# An antibody Fv against the loops of nuclear receptor 2C2-associated protein

This site on nuclear receptor 2C2-associated protein posed a mixed chemical problem. It consisted mostly of loops, in which phenylalanines lay among glycines and charged side chains, so an antibody had to cover nonpolar surface without stranding the polar groups beside it.

Target sequence: MAASVLCKDTITRVSSVLNRDVKQFGKQFLFDGREETCWNSDQGSSQWILVEFPKTVLVSQIHIQFQGGFSCSTCTLEGCQNDEEFVKVADIYPEDSNTLQRFSFSQHSVTKLKISFHKSTDFFGRIIVYHLDLLG

Starting Fv: VH: EVQLVQSGAEVKKPGSSVKVSCKASGGSLRDYVFSWVRQAPGQGLEWMGGIIPLQDKINYAQKFQGRVTITADESTSTAYMELSSLRSEDTAVYYCARLSLLPGDKSISWGQGTLVTVSS VL: NFMLTQPHSVSESPGKTVTISCTRSSGSIGDTFVYWYQQRPGSAPTTVIYRDNNRPSGVPDRFSGSIDSSSNSASLTISGLKTEDEADYYCQSFDSSELTLVFGGGTKLTVL

Backbone model:
């Protein structure tokens, strides 16, 4: 049974925020448990989330909820330990919908996990995420 | 399939403005992205701009920047395109096109087109 | 920014197969989705392929789309050609650097 590996000391970075309006669309809304708040990326072709853990975690599952129309065809998960080079953890293939989607993959020991969103379903390359969880 | 119904044909004088409407049946405008595309007689399709009501975002093609205004009215489920300072080369059929953000078929739907004729 | 280049015209006999190319001038064709539209004379365009290779409901399976990274192009393939397929066909993609939609110049398909 997988449990969330996120904690209060987890550091999150995102590629961009719509109009740089972190108060309305910032990364904090990925984890706040509220249905109406979300991270909105800005326009562009390179969108990602980087999660840094205070200590090594075992990750094997991702839960993610997009806004339909602002999702992607492929998400690439890459991880590393400390300052070592990133390695591929998984590719996942979300549906373009508003539902919470769950993906399992082979377990990896990481201190950082990068989620890259490829080929946005939005014409202008934006990604909107209401909820993100990482489990191990 | 949602139908996009555009306003009727118009004949305009050079220097005037035209405002074309595009009413979507069913649902909220926040569920869609709208584009405006025109086609001069015998020519190809030309993108003018678009609006994403969910994000309050409007983008205009550089050629039309300063002459085109795109808006949407959520209460009437209607998108608008206004083109000012009309010239004879603005004679064209003006289409609205709509991409659904909802689950399911993600193809683009087109309105029937609105002929705008600019003549002295 | 980039251009999408299509042949001006193509022709083929009923029952045969035709392929209409759409070549991107700079950057990768695979960076954003490609759409294909059919327009019969006097009519509004209709979508025949969305997101590279998907058919909307009601579009026959003899219409297909593909991406070729090596030639930096997208293709619309119509097999089992029918006279009703005579139309102009436009490809369309997105320019992420200019934040614009880009249409190809269109291809007139004649079915002889």
């Amino acid at each position: 049974m997988a449990a969330s590996v996120l904690c209060k000391d987890t550091i999150t970075r995102v590629s961009s925020v719509l109009n740089r309006d972190v108060k309305q669309f910032g990364k904090q809304f990925l984890f706040d448990g509220r249905e109406e708040t979300c991270w909105n990326s800005d326009q562009g072709s390179s969108q990602w989330i980087l999660v840094e853990f205070p200590k090594t975690v075992l990750v094997s599952q991702i839960h993610i909820q997009f806004q339909g129309g602002f999702s992607c065809s492929t998400c690439t998960l890459e991880g590393c330990q400390n300052d070592e080079e990133f390695v591929k953890v998984a590719d996942i293939y979300p549906e373009d919908s508003n539902t919470l989607q769950r993906f399992s993959f082979s377990q990896h020991s990481v201190t950082k996990l990068k989620i890259s969103f490829h080929k946005s379903t939005d014409f202008f390359g934006r990604i909107i995420v209401y909820h993100l969880d990482l489990l191990g | 399939e949602v139908q996009l119904v555009q306003s009727g044909a118009e004949v305009k004088k050079p220097g005037s403005s035209v405002k074309v409407s595009c009413k979507a049946s069913g649902g909220s405008l926040r569920d869609y992205v709208f584009s405006w595309v025109r086609q001069a007689p015998g020519q190809g399709l030309e993108w003018m701009g678009g609006i994403i009501p969910l994000q309050d975002k409007i983008n205009y093609a550089q050629k039309f920047q300063g002459r085109v205004t795109i808006t949407a009215d959520e209460s009437t489920s209607t998108a608008y395109m206004e083109l000012s300072s009309l010239r004879s080369e603005d004679t064209a059929v003006y289409y609205c096109a709509r991409l659904s953000l909802l689950p399911g078929d993600k193809s683009i739907s087109w309105g029937q087109g609105t002929l705008v004729t600019v003549s002295s | 920014n980039f251009m999408l280049t299509q042949p001006h015209s193509v022709s083929e006999s009923p029952g045969k197969t035709v392929t209409i190319s759409c070549t991107r001038s700079s950057g990768s064709i695979g960076d954003t989705f490609v759409y294909w539209y059919q327009q019969r004379p006097g009519s509004a365009p209709t979508t025949v392929i969305y997101r590279d290779n998907n058919r909307p409901s009601g579009v026959p399976d003899r219409f297909s789309g593909s991406i070729d990274s090596s030639s930096n192009s997208a293709s619309l393939t119509i097999s089992g050609l029918k006279t009703e397929d005579e139309a102009d066909y436009y490809c369309q993609s997105f320019d992420s650097s200019e934040l614009t939609l880009v249409f190809g110049g269109g291809t007139k398909l004649t079915v002889l």

Every structure and every effect on binding described here was computed, and none was measured. Residues are numbered sequentially along each chain, not by an antibody convention, and each trial was built on the current lead.

## CDR-H2 and its surroundings

In the first trial, heavy-chain Gln55Phe was evaluated for its effect on binding, and the prediction was strongly favorable. The starting Fv could not be placed on the target with confidence, whereas the variant took up a defined position, with Phe55 of CDR-H2 against target Ile128. An aromatic ring presumably suited this aliphatic surface better than a polar amide, although there were no reliable earlier contacts for comparison. The variant became the current lead.

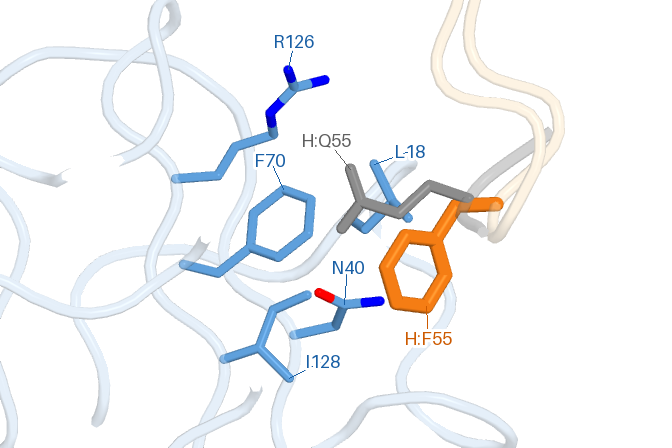
Heavy-chain Gln55Phe, with the old side chain in gray, the new one in orange, and target Leu18, Asn40, Phe70, Arg126 and Ile128 in blue. Each close-up shows one of several predicted models, with close polar atoms joined by dashes; the description keeps to bonds found in a majority of the models.

Predicted binding after heavy-chain Leu54Val was sharply reduced. Leu54 had rested against target Gln67, and the shorter valine found no lasting partner. Heavy-chain Phe55 picked up target Leu18, but in CDR-H3, Leu101 and Lys106 lost their packing against target Gly69 and Asp96, respectively. The reach of leucine may therefore have helped to seat more than its own loop. Leu54 was kept.

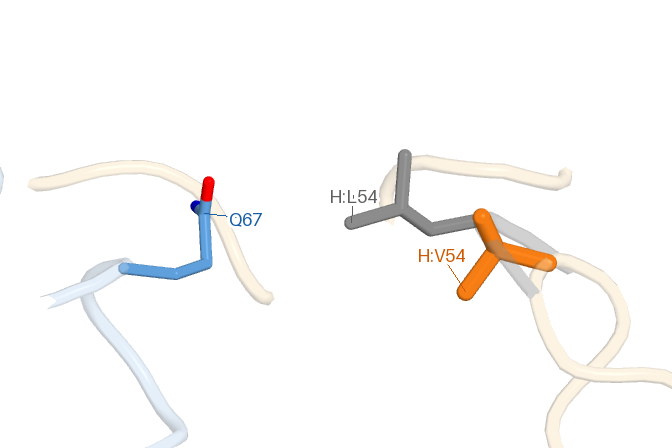
Heavy-chain Leu54Val beside target Gln67.

For heavy-chain Leu54Ile/light-chain Asp31Tyr, the model returned severely impaired binding. In the current lead, Leu54 had met target Gln67, while Asp31 of CDR-L1 only grazed target Lys119. The variant had no dependable placement, so its contacts could not be read. Isoleucine, like valine, branches at the beta carbon, which suggested that position 54 disfavored that shape, but the bulky tyrosine could equally have been responsible. Both edits were dropped.

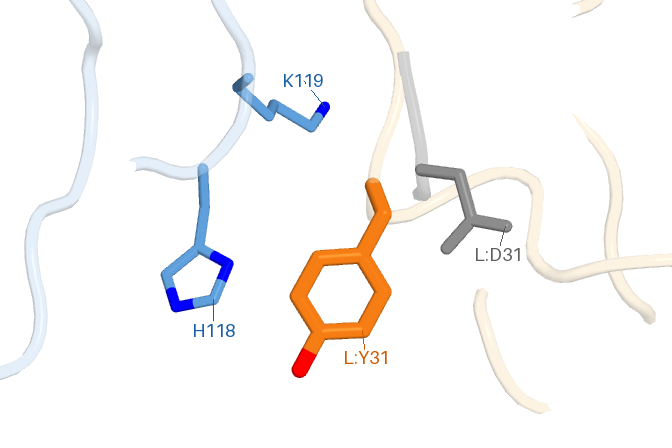
Light-chain Asp31Tyr near target His118 and Lys119.

## The heavy-chain loops, CDR-L1 and CDR-L3

For the heavy-chain Lys57Ile/Leu99Arg variant, binding probably improved, according to the model. Lys57 in CDR-H2 had hovered near target Asn19, Asp42, Gln43 and Arg126, whereas isoleucine made a nonpolar contact with target Leu18. In CDR-H3, Leu99 had lain against target Phe123. Arginine instead formed a salt bridge with target Asp122 and hydrogen-bonded to the backbone of target Gly69 and Thr121.

Elsewhere, heavy-chain Leu101 gained target Gly68, heavy-chain Ile52 left target Arg126, and light-chain Ser96 lost its hydrogen bond to target Ser45. Either edit was a plausible source of the gain, and this trial could not separate them. Both were carried into the current lead.

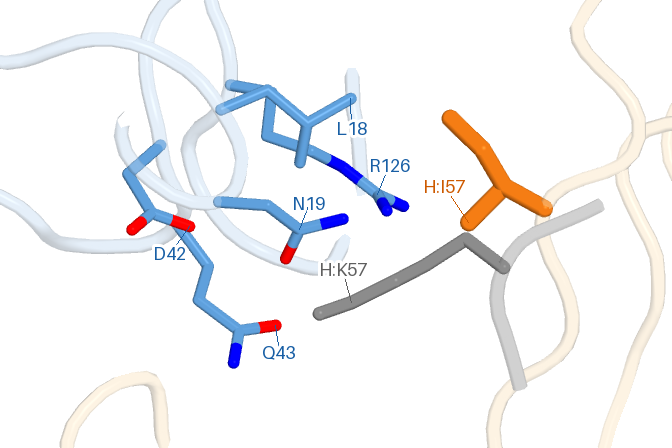
Heavy-chain Lys57Ile among target Leu18, Asn19, Asp42, Gln43 and Arg126.

Judged against the current lead, light-chain Thr32Leu conferred essentially no change in predicted binding. The threonine in CDR-L1 had only brushed target Lys119. Leu32 made a backbone hydrogen bond to that lysine and leaned on target Ser45, while light-chain Leu101 reached target Phe124. Why these additions brought no benefit was not evident from the contacts, and Thr32 stayed.

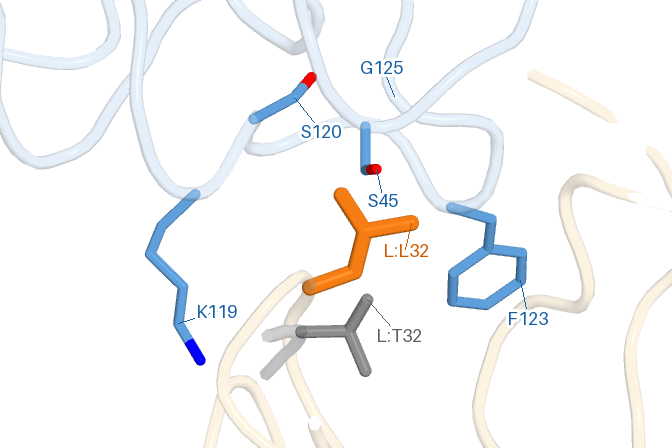
Light-chain Thr32Leu with target Ser45, Lys119, Ser120, Phe123 and Gly125.

Heavy-chain Arg99Phe/light-chain Ser96Asn was evaluated next, and the computed effect on binding was neutral. Phe99 exchanged the polar network of the arginine for packing against target Phe123. In CDR-L3, Ser96 had skimmed target Gly44 and Ser45, and the larger asparagine settled against both, as well as target Phe124. A loss at one position might have offset a gain at the other, or neither might have mattered much. The current lead was retained.

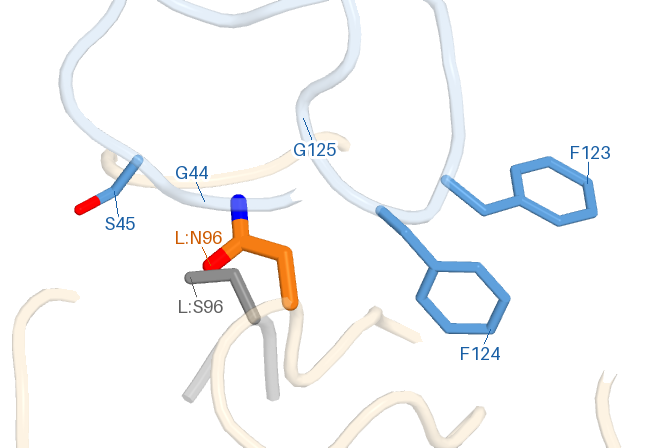
Light-chain Ser96Asn with target Gly44, Ser45, Phe123, Phe124 and Gly125.

Predicted binding after light-chain Phe94Gly was greatly improved. Phe94 in CDR-L3 had pressed against target Phe123 and Phe124, and glycine kept only a marginal contact with Phe123. With the ring gone, however, light-chain Ser96 closed onto target Gly44 and light-chain Leu101 onto target Phe124. The ring may have held its neighbors away from the target, or glycine may have allowed a better loop conformation. On either reading, an aromatic contact had been worth less than the fit of the whole loop. Gly94 joined the current lead.

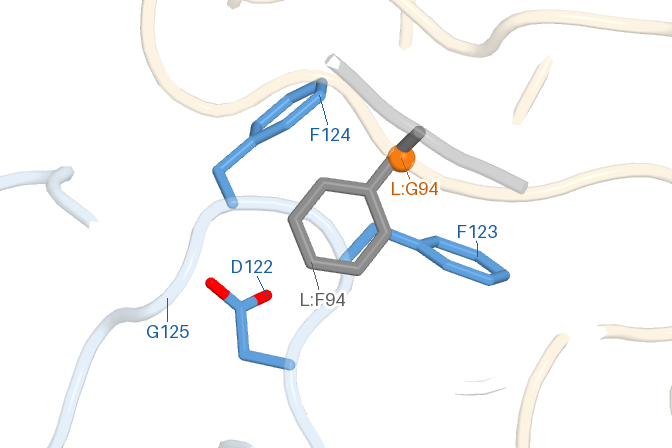
Light-chain Phe94Gly beside target Asp122, Phe123, Phe124 and Gly125.

## The charged side chains of CDR-H3

For heavy-chain Arg99Leu, the model returned practically unaltered binding. Restoring leucine removed the salt bridge to target Asp122 and the hydrogen bonds to target Gly69 and Thr121, and left little contact with target Phe123. Heavy-chain Leu101 also lost target Gly69, and heavy-chain Lys106 its hydrogen bond to the backbone of target Asp96.

The bonds made by arginine may only have repaid the cost of stripping water from its charge. This hinted that Lys57Ile had supplied the earlier joint gain, although the light chain had changed in between. Arg99 remained in the current lead.

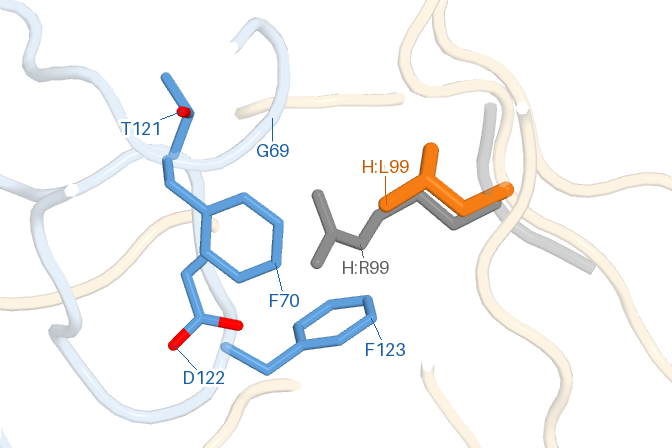
Heavy-chain Arg99Leu with target Gly69, Phe70, Thr121, Asp122 and Phe123.

For the heavy-chain Lys106Pro variant, binding was expected to persist about unchanged. Lys106 had engaged target Asp96 through packing, a salt bridge and a hydrogen bond to its backbone. Proline made no persistent contact, and heavy-chain Arg99 also let go of target Thr121 and Phe123. Here too, a convincing charge pair seemed to contribute little overall, perhaps because water competed for both partners. The edit was not adopted.

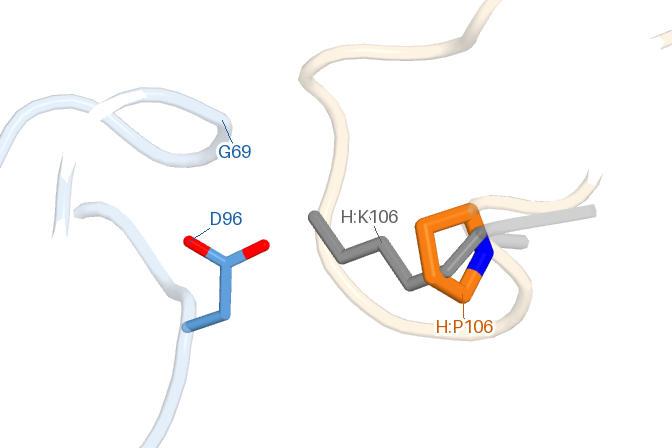
Heavy-chain Lys106Pro near target Gly69 and Asp96.

## Aliphatic side chains across the interface

Judged against the current lead, heavy-chain Ile57Val made no appreciable difference to predicted binding. Ile57 had sat against target Leu18, while valine, one carbon smaller, only just reached target Leu18 and Arg126. Close packing there thus appeared dispensable. If position 57 had mattered earlier, the benefit may have come from removing a lysine near the positive charge of target Arg126. Ile57 was kept.

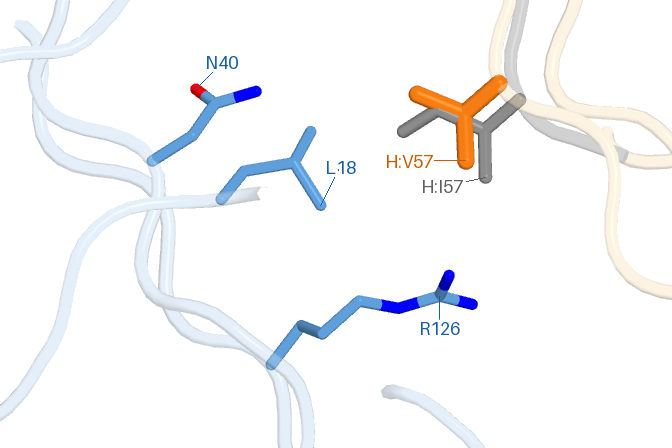
Heavy-chain Ile57Val with target Leu18, Asn40 and Arg126.

When light-chain Leu99Pro was evaluated for its effect on binding, the prediction was neutral. Leucine and proline at this CDR-L3 position both lay against target Gln43 and Phe124. The proline ring apparently offered enough nonpolar surface, and the loop seemed to accept its restricted backbone. The current lead kept its leucine.

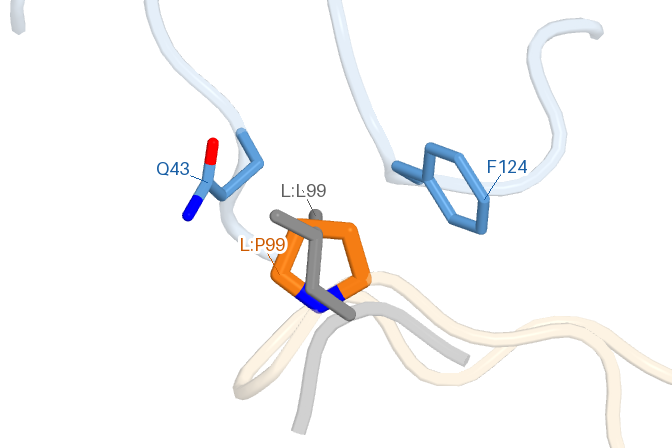
Light-chain Leu99Pro beside target Gln43 and Phe124.

Predicted binding after heavy-chain Leu101Pro was reduced. Leu101 in CDR-H3 had covered target Gly68, Gly69 and Phe70, where the glycines left the backbone open to close approach. Proline held none of these contacts. Heavy-chain Leu54 also came away from target Gln67, and heavy-chain Lys106 lost its salt bridge with target Asp96. Proline probably lacked the necessary reach and may also have distorted the loop, so Leu101 stayed.

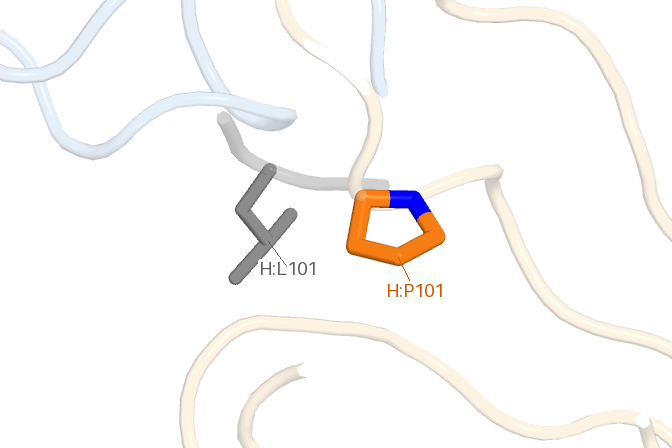
Heavy-chain Leu101Pro, with the old binder laid onto the new pose and no target residue close enough to be drawn.

## The aromatic residues of CDR-L1

For light-chain Tyr35His, the model returned much the same binding. Both side chains packed against target Phe123, suggesting that a smaller ring could serve and that the tyrosine hydroxyl was unnecessary. Heavy-chain Arg99 lost its hydrogen bond to the backbone of target Thr121, again without evident cost. Tyr35 was retained.

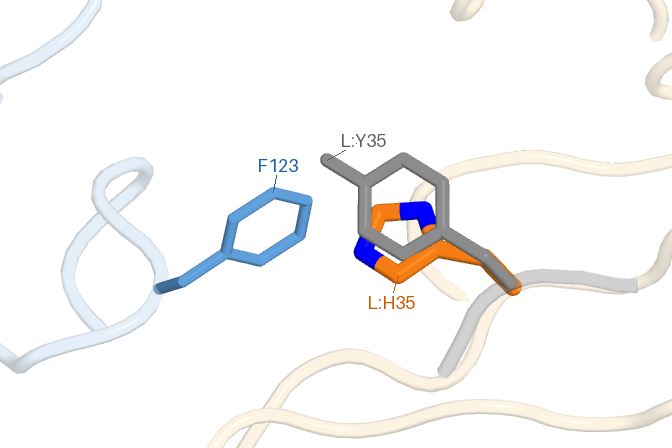
Light-chain Tyr35His beside target Phe123.

For the light-chain Phe33Ser/Leu101Gly variant, binding was predicted to deteriorate severely. Phe33 had spread across target Ser73, Lys119, Ser120 and Thr121, whereas serine made only glancing contact with Lys119 and Ser120. In CDR-L3, Leu101 had covered target Phe123 and Phe124, which glycine scarcely reached.

Farther away, light-chain Arg51 lost its salt bridge to target Asp96, heavy-chain Lys106 its hydrogen bond to the same residue, and heavy-chain Arg99 its packing against target Phe123. New contacts from heavy-chain Pro103 to target Ser97 and from the light-chain Thr32 backbone to target Lys119 did not compensate. The loss of so much nonpolar surface was the likely cause, although neither edit could be blamed individually. Both were discarded.

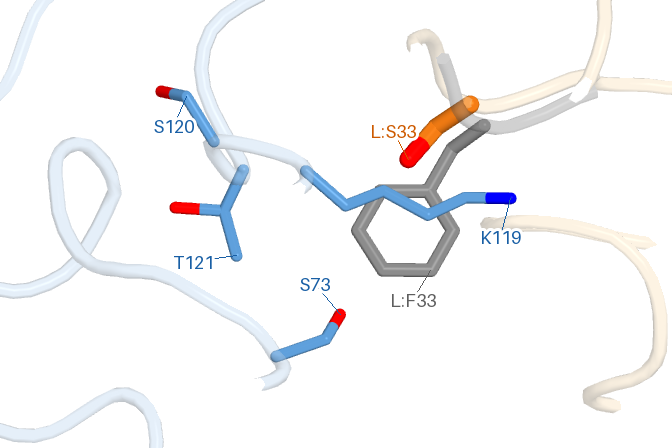
Light-chain Phe33Ser with target Ser73, Lys119, Ser120 and Thr121.

## The whole interface

The highest-ranked design carried heavy-chain Gln55Phe/Lys57Ile/Leu99Arg and light-chain Phe94Gly. Its interface was modelled with confidence, and its predicted binding was far better than that of the start.

Final Fv: VH: EVQLVQSGAEVKKPGSSVKVSCKASGGSLRDYVFSWVRQAPGQGLEWMGGIIPLFDIINYAQKFQGRVTITADESTSTAYMELSSLRSEDTAVYYCARRSLLPGDKSISWGQGTLVTVSS VL: NFMLTQPHSVSESPGKTVTISCTRSSGSIGDTFVYWYQQRPGSAPTTVIYRDNNRPSGVPDRFSGSIDSSSNSASLTISGLKTEDEADYYCQSGDSSELTLVFGGGTKLTVL

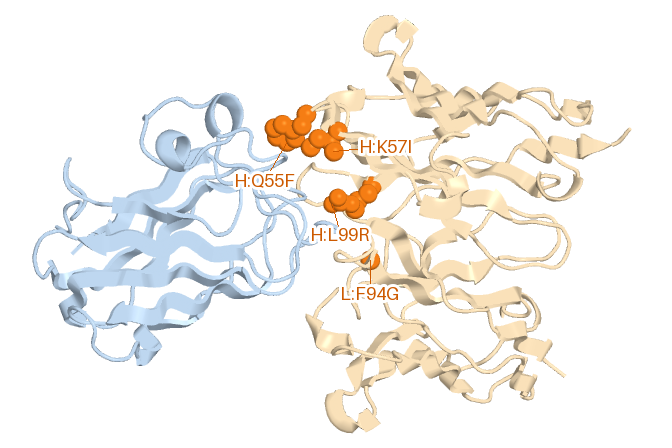
The final complex, with the target in pale blue, the binder in pale orange, and side chains that differ from the start as orange spheres.

The predictions favored well-fitted nonpolar side chains on these target loops. In the heavy chain, that meant phenylalanine at 55, which in the final complex met target Phe25, Cys38 and Ile128, together with leucine at 54 against target Gln67 and leucine at 101 over target Gly68 to Phe70. In the light chain, they favored glycine at 94 and, tested only as a pair, Phe33 along target Lys119 to Thr121 with Leu101 on target Phe123 and Phe124.

There was more latitude at heavy-chain 57, 99 and 106 and at light-chain 32, 35 and 99, and either CDR-H3 salt bridge could be given up with little predicted effect. The changes to avoid were shortening heavy-chain Leu54, and possibly any beta branching there, placing proline at heavy-chain 101, trimming light-chain Phe33 and Leu101 together, and returning to glutamine at heavy-chain 55 or phenylalanine at light-chain 94.